Minibinder design against a bacterial response regulator

The starting design is a 68-residue minibinder with three helices, set against a response regulator from a bacterial two-component system. Every structure here is a model of the binder-target complex, and every outcome is a prediction drawn from such models.

Target sequence: MSAKEKTILIVDDELEVSELFSEMLTLVGFQVRSSHHYQHAIESINTSPPDGIVLDVMMPETSGLEVLNFVRKHPIYRDIPVVIVSSKGFPVDIDNGVKAGANIYLTKPVSFPDLTRAVQNALQASR

Starting binder: DPRFINEKLLAFTEDELIAFLKREYELYYRYFRRRMSDPDEVAAQMAELAAVNEEVLAEYREEMAKRQ

The two are predicted to dock like this:
Amino acid sequence: MSAKEKTILIVDDELEVSELFSEMLTLVGFQVRSSHHYQHAIESINTSPPDGIVLDVMMPETSGLEVLNFVRKHPIYRDIPVVIVSSKGFPVDIDNGVKAGANIYLTKPVSFPDLTRAVQNALQASR
Amino acid sequence: DPRFINEKLLAFTEDELIAFLKREYELYYRYFRRRMSDPDEVAAQMAELAAVNEEVLAEYREEMAKRQ
């Protein structure tokens, strides 16, 4: 495996947002996969665990925190860095995400430099 | 200090960078307009992104001037 090509899984039900984040992360050298609902995200993780996850917790059918809970309770995946990117930015929402085990919480809209820096920092800190 | 610019963005022409930042802005504008009925709330939500994008463009121009 090439050490320079880390894989990021994006979990967000908004296709245009997923495409934007994929373009942003590809520009800084990541390989990117997308899932648009939590069941597909869990299947994708089990098939090929990513090096990091960008996760929207505001998905319509379930809380995106279920993906985070799955990762944090799993004996193999528990240390995968997770960056939450959500339209909810109240202190209670941020606290809930961090208490659930998110490494970083960002509020939409997220700029190119803020997203890419957050993912890079989360990957570095996870060692 | 090129905090916002990396080598991949420096490979863009200025027109390509402007187009990228506009597409980012328009995508989020549509995103929030679907979720907010008040245009003033959308504008407030977008204000920080607009400011950061202006800084990205300013930093790009500064870095390109240094390389001439």

The binder's second helix lies along a nonpolar patch formed by the target's Leu20, Met24, Leu27 and Phe112, with its arginines reaching target Glu14, Glu16 and Glu23. The third helix covers the target's stretch from Lys108 to Pro113. Replacements always refer to the binder, and each variant is built on and compared with the incumbent, the best design so far.

1. F20Y, R23Q, L27A and L49G come together. Binder Phe20 touches target Glu23, Leu27 and Phe112, Arg23 pairs with target Glu23, and binder Leu27 and Leu49 cover target Leu20 and Pro109, respectively. The modelled interaction gets much weaker, with no reliable placement. Removing a salt bridge and shrinking two nonpolar side chains may be too much at once.

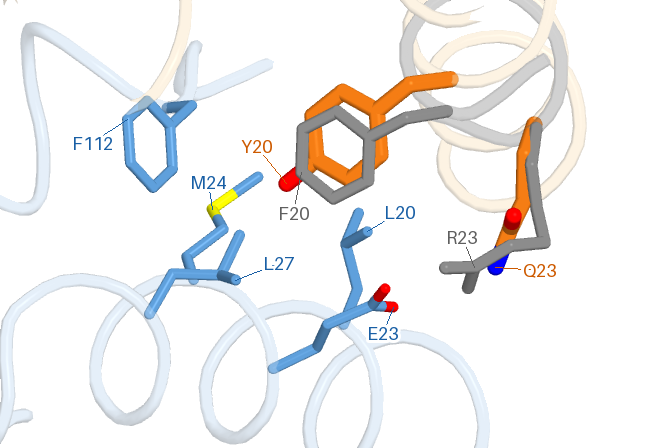
F20Y and R23Q (old side chains gray, new ones orange) beside target Leu20, Glu23, Met24, Leu27 and Phe112 (blue). These views use one predicted model apiece and draw its polar contacts as dashes; the discussion ignores those that don't recur across predictions.

2. P2L replaces a proline in the binder's opening loop that has no lasting target contact. The predicted interaction strengthens, and this becomes the incumbent. Leu2 makes no lasting contact either, so any benefit is probably indirect; binder Val52 now reaches target Pro113.

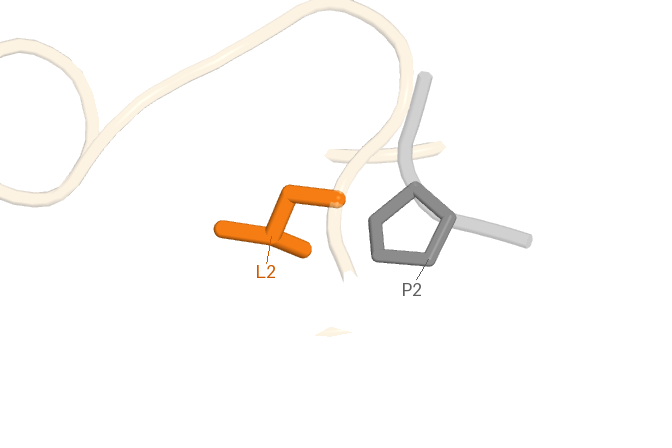
P2L, with no target residue near enough to draw.

3. F20L changes the binder ring lying against target Glu23, Leu27 and Phe112. The modelled interaction is far weaker, and the binder cannot be placed with confidence. With these neighbours, leucine may fill the patch too poorly.

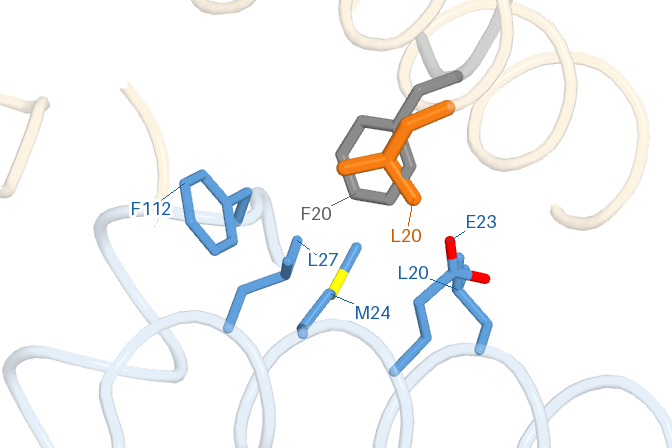
F20L beside target Leu20, Glu23, Met24, Leu27 and Phe112.

4. V52F enlarges a third-helix residue resting on target Ser111 and Pro113. Predicted binding weakens sharply, and no dependable pose emerges. The ring is probably too bulky for this spot.

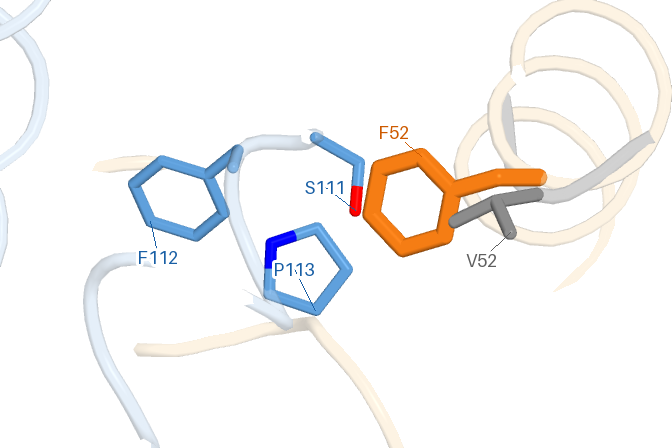
V52F, laid onto the earlier pose, with target Ser111, Phe112 and Pro113.

5. F20V again removes the ring that meets target Glu23, Leu27 and Phe112. The result is a much weaker modelled interaction. Of those partners the valine keeps only Leu27, suggesting it is too short to span the patch.

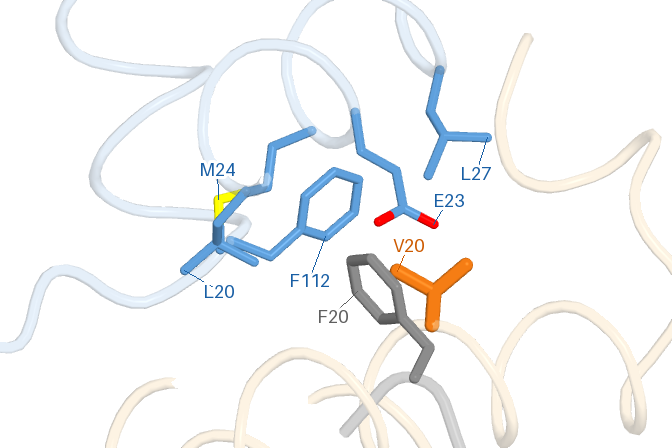
F20V with target Leu20, Glu23, Met24, Leu27 and Phe112.

6. F12V shrinks a binder loop residue lying on target Leu27. The modelled interaction gets stronger, and the replacement stays. Val12 keeps that contact, while binder Phe4 gains target Phe112 and binder Asn6 hydrogen-bonds to the backbone of target Val28. The smaller side chain may let the binder's opening segment settle differently.

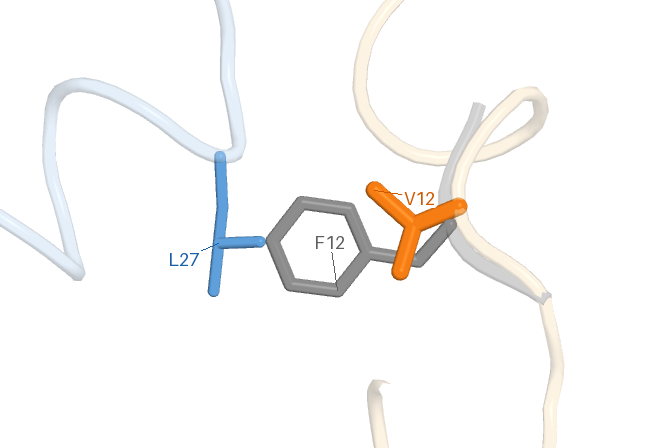
F12V near target Leu27, with the old binder laid onto the new pose.

7. Next come F20Y, R23H, E24K and Q45D. Binder Phe20 covers the nonpolar patch, Arg23 pairs with target Glu23, Glu24 hydrogen-bonds to the backbone of target Phe112, and Gln45 grazes target Pro109. Modelled binding becomes far weaker, leaving the pose uncertain. One plausible cause is that lysine cannot accept the backbone hydrogen bond yet still needs room.

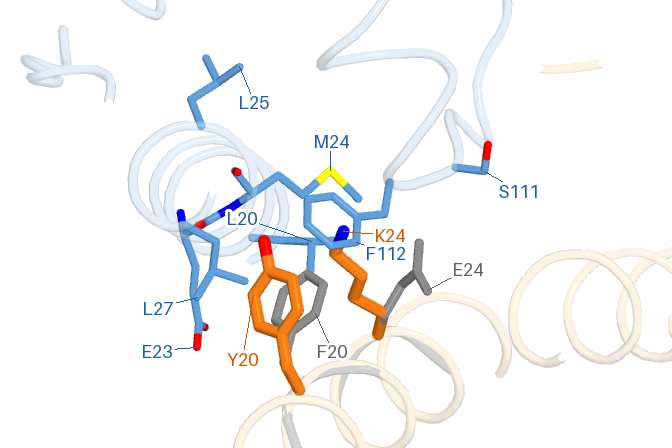
F20Y and E24K, laid onto the earlier pose, with target Leu20, Glu23, Met24 and Phe112.

8. Y31N replaces the binder tyrosine that leans on target Lys108. The predicted interaction gets much weaker. Asn31 only brushes target Glu14 and Val17, probably lacking the reach and flat surface to lie along the lysine.

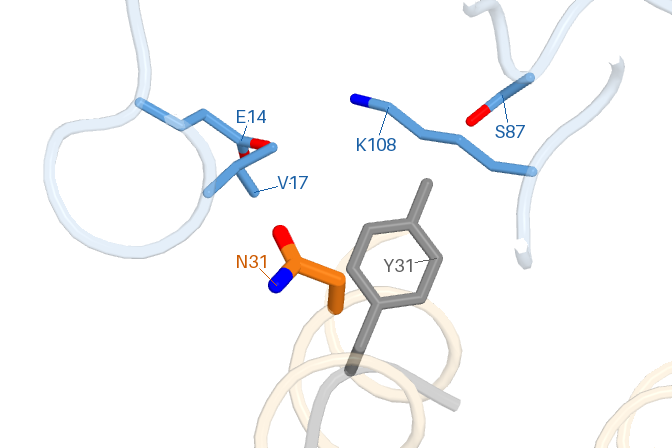
Y31N among target Glu14, Val17, Ser87 and Lys108.

9. This variant combines L2Y, K8R, Y28V and Q45I. Binder Leu2 touches target Gln124, Lys8 pairs with target Glu5, Tyr28 covers target Leu20 and Pro109 and hydrogen-bonds to the Val110 backbone, and Gln45 skims target Pro109. The modelled interaction weakens. Arg8 keeps the salt bridge and Ile45 rests on target Pro109, but Tyr2 loses contact. Binder Val28 forfeits the hydrogen bond and most packing, making it the likeliest cause.

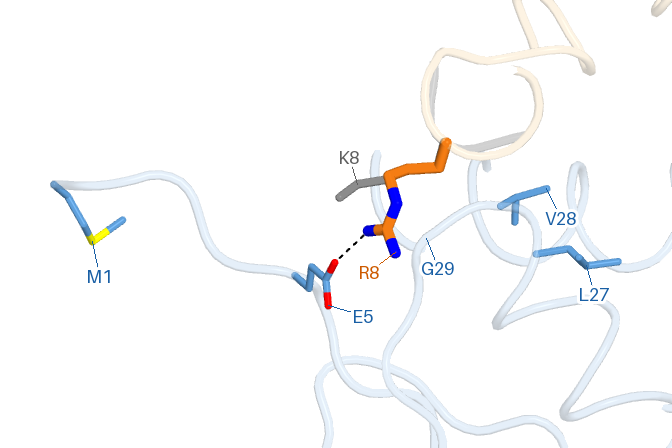
K8R near target Glu5, Val28 and Gly29.

10. I5L alters a binder loop residue with no regular target partner. Predicted binding is weaker. Leu5 has no partner either, and although binder Leu2 leaves target Gln124, the contacts offer no clear explanation.

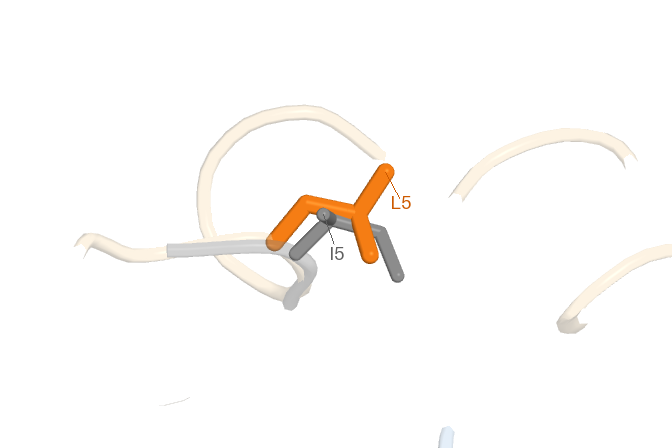
I5L, with no target residue in drawing range.

11. F4Y, R23W, F32W and Q45K are made together. Binder Phe4 sits on target Phe112, Pro113 and Thr116, Arg23 pairs with target Glu23, and Phe32 and, faintly, Gln45 meet target Pro109. The modelled interaction drops steeply. Both tryptophans and Lys45 find packing, but Tyr4 keeps only target Pro113 and the salt bridge disappears. Those losses may outweigh the added surface.

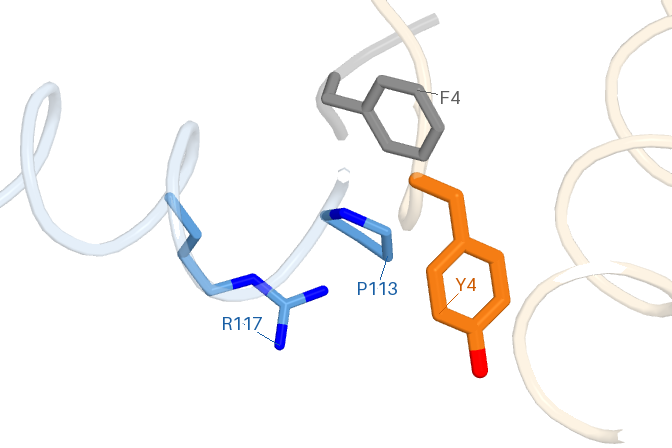
F4Y near target Pro113 and Arg117, with the old binder laid onto the new pose.

12. The replacements are E16R, F20L, Y28H and V52I. Binder Glu16 has no steady partner, Phe20 covers the nonpolar patch, Tyr28 bonds to the target's Val110 backbone, and Val52 touches target Pro113. A stronger modelled interaction results, and all four carry forward. Arg16 pairs with target Glu23 and lies on target Leu27, His28 preserves the hydrogen bond, and Ile52 stays on target Pro113. Binder Leu20 holds most of the patch. Since F20L alone fared badly, its new neighbours may compensate.

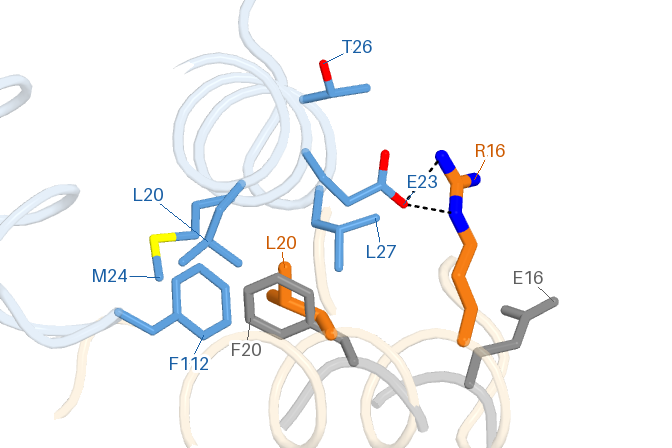
F20L and E16R with target Glu23, Met24, Leu27 and Phe112.

13. L2F and K8I accompany the reversions R16E and H28Y. Binder Leu2 grazes target Arg117, Lys8 and Arg16 pair with target Glu5 and Glu23, and His28 bonds to the target's Val110 backbone. The predicted interaction is much weaker. Phe2 packs against target Arg117 and Tyr28 retains the hydrogen bond, but both salt bridges vanish, which probably matters more.

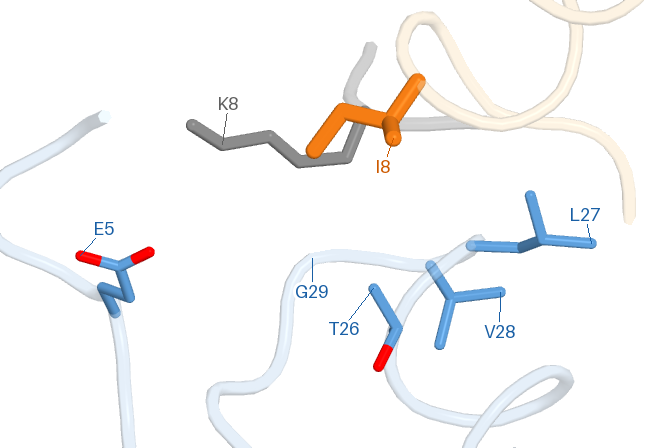
K8I beside target Glu5, Val28 and Gly29.

14. K8I and R16E return, with L20F and R35M. Binder Lys8 and Arg16 hold their salt bridges, Leu20 covers the patch, and Arg35 brushes target Ser87. Modelled binding again weakens greatly. Phe20 and Met35 keep their predecessors' partners, so suspicion falls on the same two lost charge pairs, though neither is tested alone.

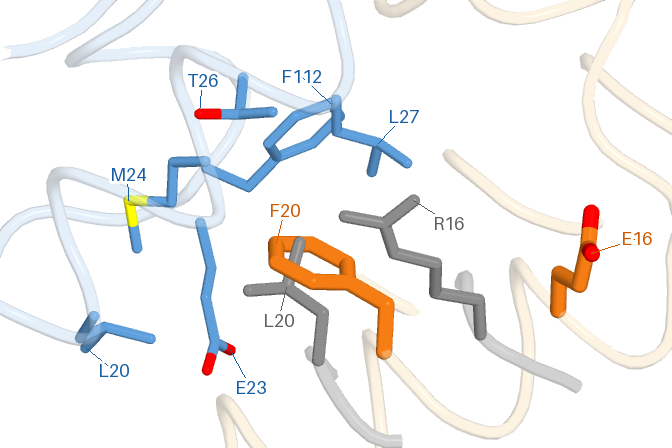
L20F and R16E with target Glu23, Met24, Leu27 and Phe112.

15. I5L, K8R, E24S and L27V are combined. Binder Ile5 has no steady contact, Lys8 pairs with target Glu5, Glu24 bonds to the target's Phe112 backbone, and Leu27 covers target Glu16, Val17 and Leu20. The modelled interaction strengthens, making this the incumbent. Arg8 and Val27 keep those partners, Leu5 has none, and Ser24 touches only target Leu20. Binder Arg23 gains a salt bridge to target Glu19, and Tyr31 adds target Glu14 and Ser87. Smaller side chains may let the helix seat better, but no single replacement can be credited.

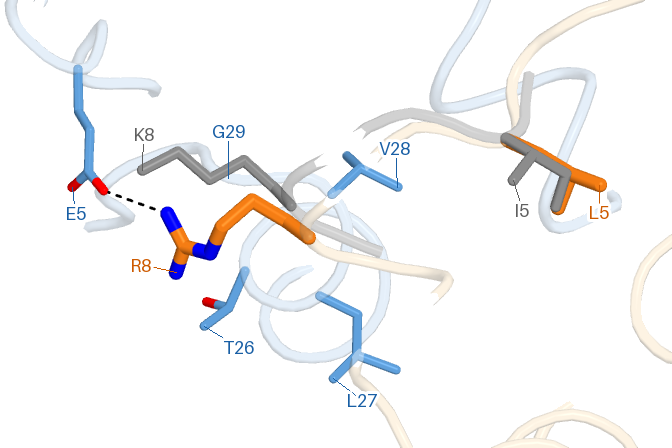
K8R and I5L near target Glu5, Val28 and Gly29.

16. This variant carries N6D, L20E, L21I and Q45G. Binder Asn6 bonds to the target's Val28 backbone, Leu20 and Leu21 share target Phe112, and Gln45 rests on target Pro109. Predicted binding becomes far weaker. The hydrogen bond goes, Ile21 loses contact and Gly45 hardly touches. Binder Glu20 puts negative charge on the nonpolar patch beside target Glu23, a likely repulsion.

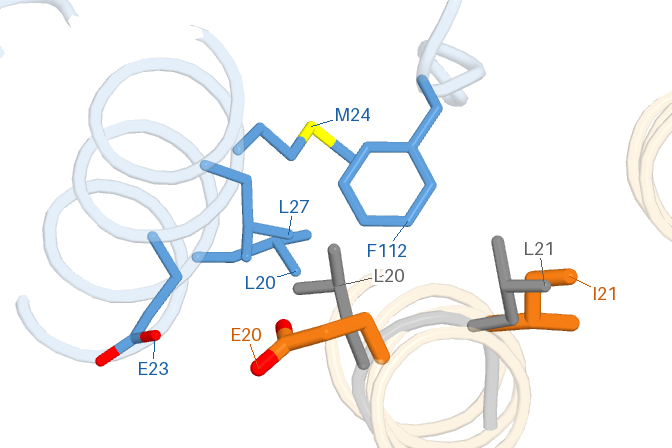
L20E and L21I with target Glu23, Met24, Leu27 and Phe112.

17. L49K changes the binder leucine covering target Pro109 and Ser111. The modelled interaction gets much weaker. Lys49 merely skims target Ser111, and binder Leu17 and Leu21 leave target Phe112. A flexible, charged side chain seems poor cover for the proline.

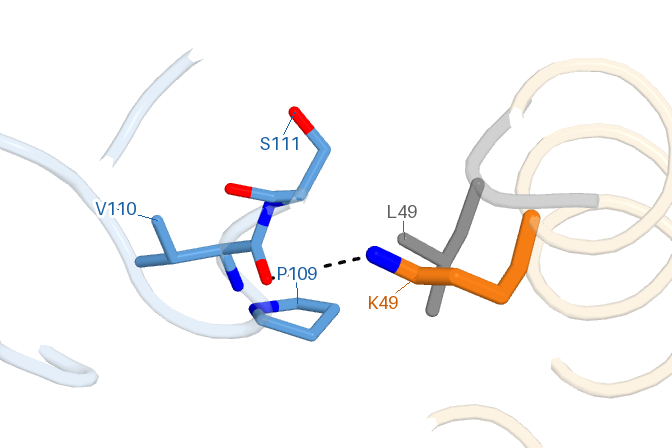
L49K beside target Pro109, Val110 and Ser111.

18. I52L reshapes the binder residue on target Ser111 and Pro113. The predicted interaction weakens. Leu52 keeps only the serine, suggesting that branching near the backbone, as in valine and isoleucine, fits the proline better.

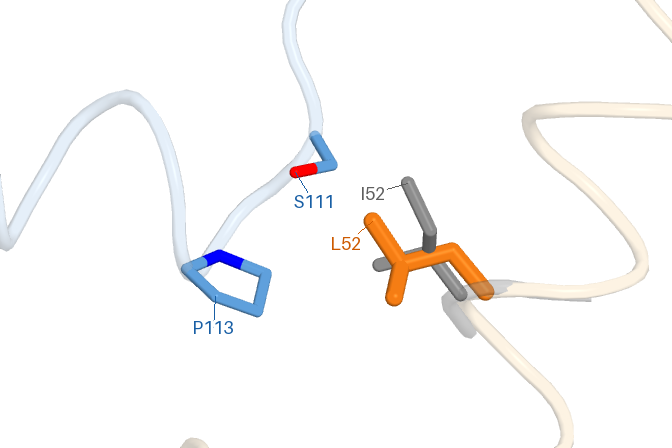
I52L with target Ser111 and Pro113.

19. F32M replaces the binder ring against target Lys108 and Pro109. The modelled interaction is essentially unchanged, and the incumbent stays. Met32 still covers target Pro109, which may be enough here.

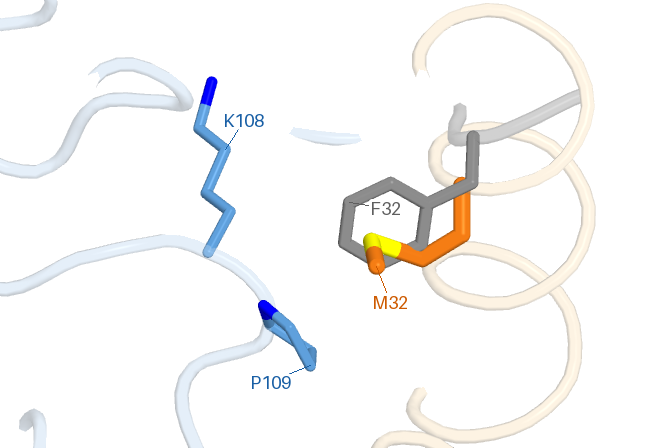
F32M with target Lys108 and Pro109.

The best design is variant 15, carrying P2L, I5L, K8R, F12V, E16R, F20L, E24S, L27V, Y28H and V52I. Its predicted interaction is far stronger than the starting design's, and its interface is modelled with confidence.

Final binder: DLRFLNERLLAVTEDRLIALLKRSYEVHYRYFRRRMSDPDEVAAQMAELAAINEEVLAEYREEMAKRQ

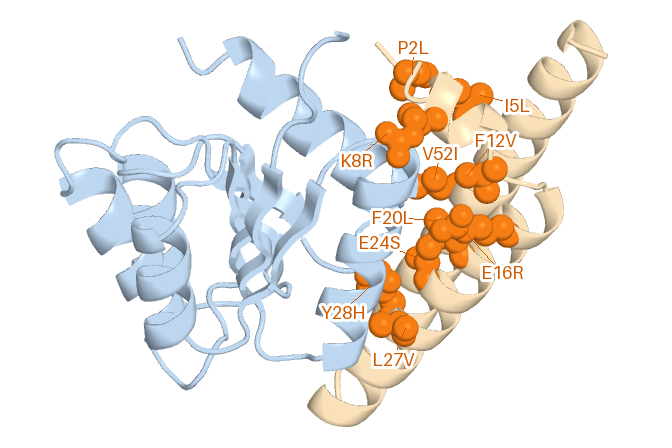
The final complex, with the target pale blue, the binder pale orange and the replaced side chains as orange spheres.

For this target, the predictions favor nonpolar cover of its Met24, Leu27 and Phe112, centred on binder position 20 and supported by Phe4, Leu9, Leu17 and Leu21. Phenylalanine or leucine can serve at 20, depending on the neighbours. Along the target's Lys108 to Pro113, they favor a hydrogen-bonding ring at binder position 28, tyrosine at 31, phenylalanine or methionine at 32, leucine at 49, and isoleucine or valine at 52. The target's surrounding glutamates appear to suit positive side chains at binder positions 8, 16, 23, 30 and 34, although that evidence comes from contacts and combined replacements. The models argue against valine at 20, asparagine at 31, lysine at 49, and leucine or phenylalanine at 52, and, less directly, against acidic side chains near target Glu23.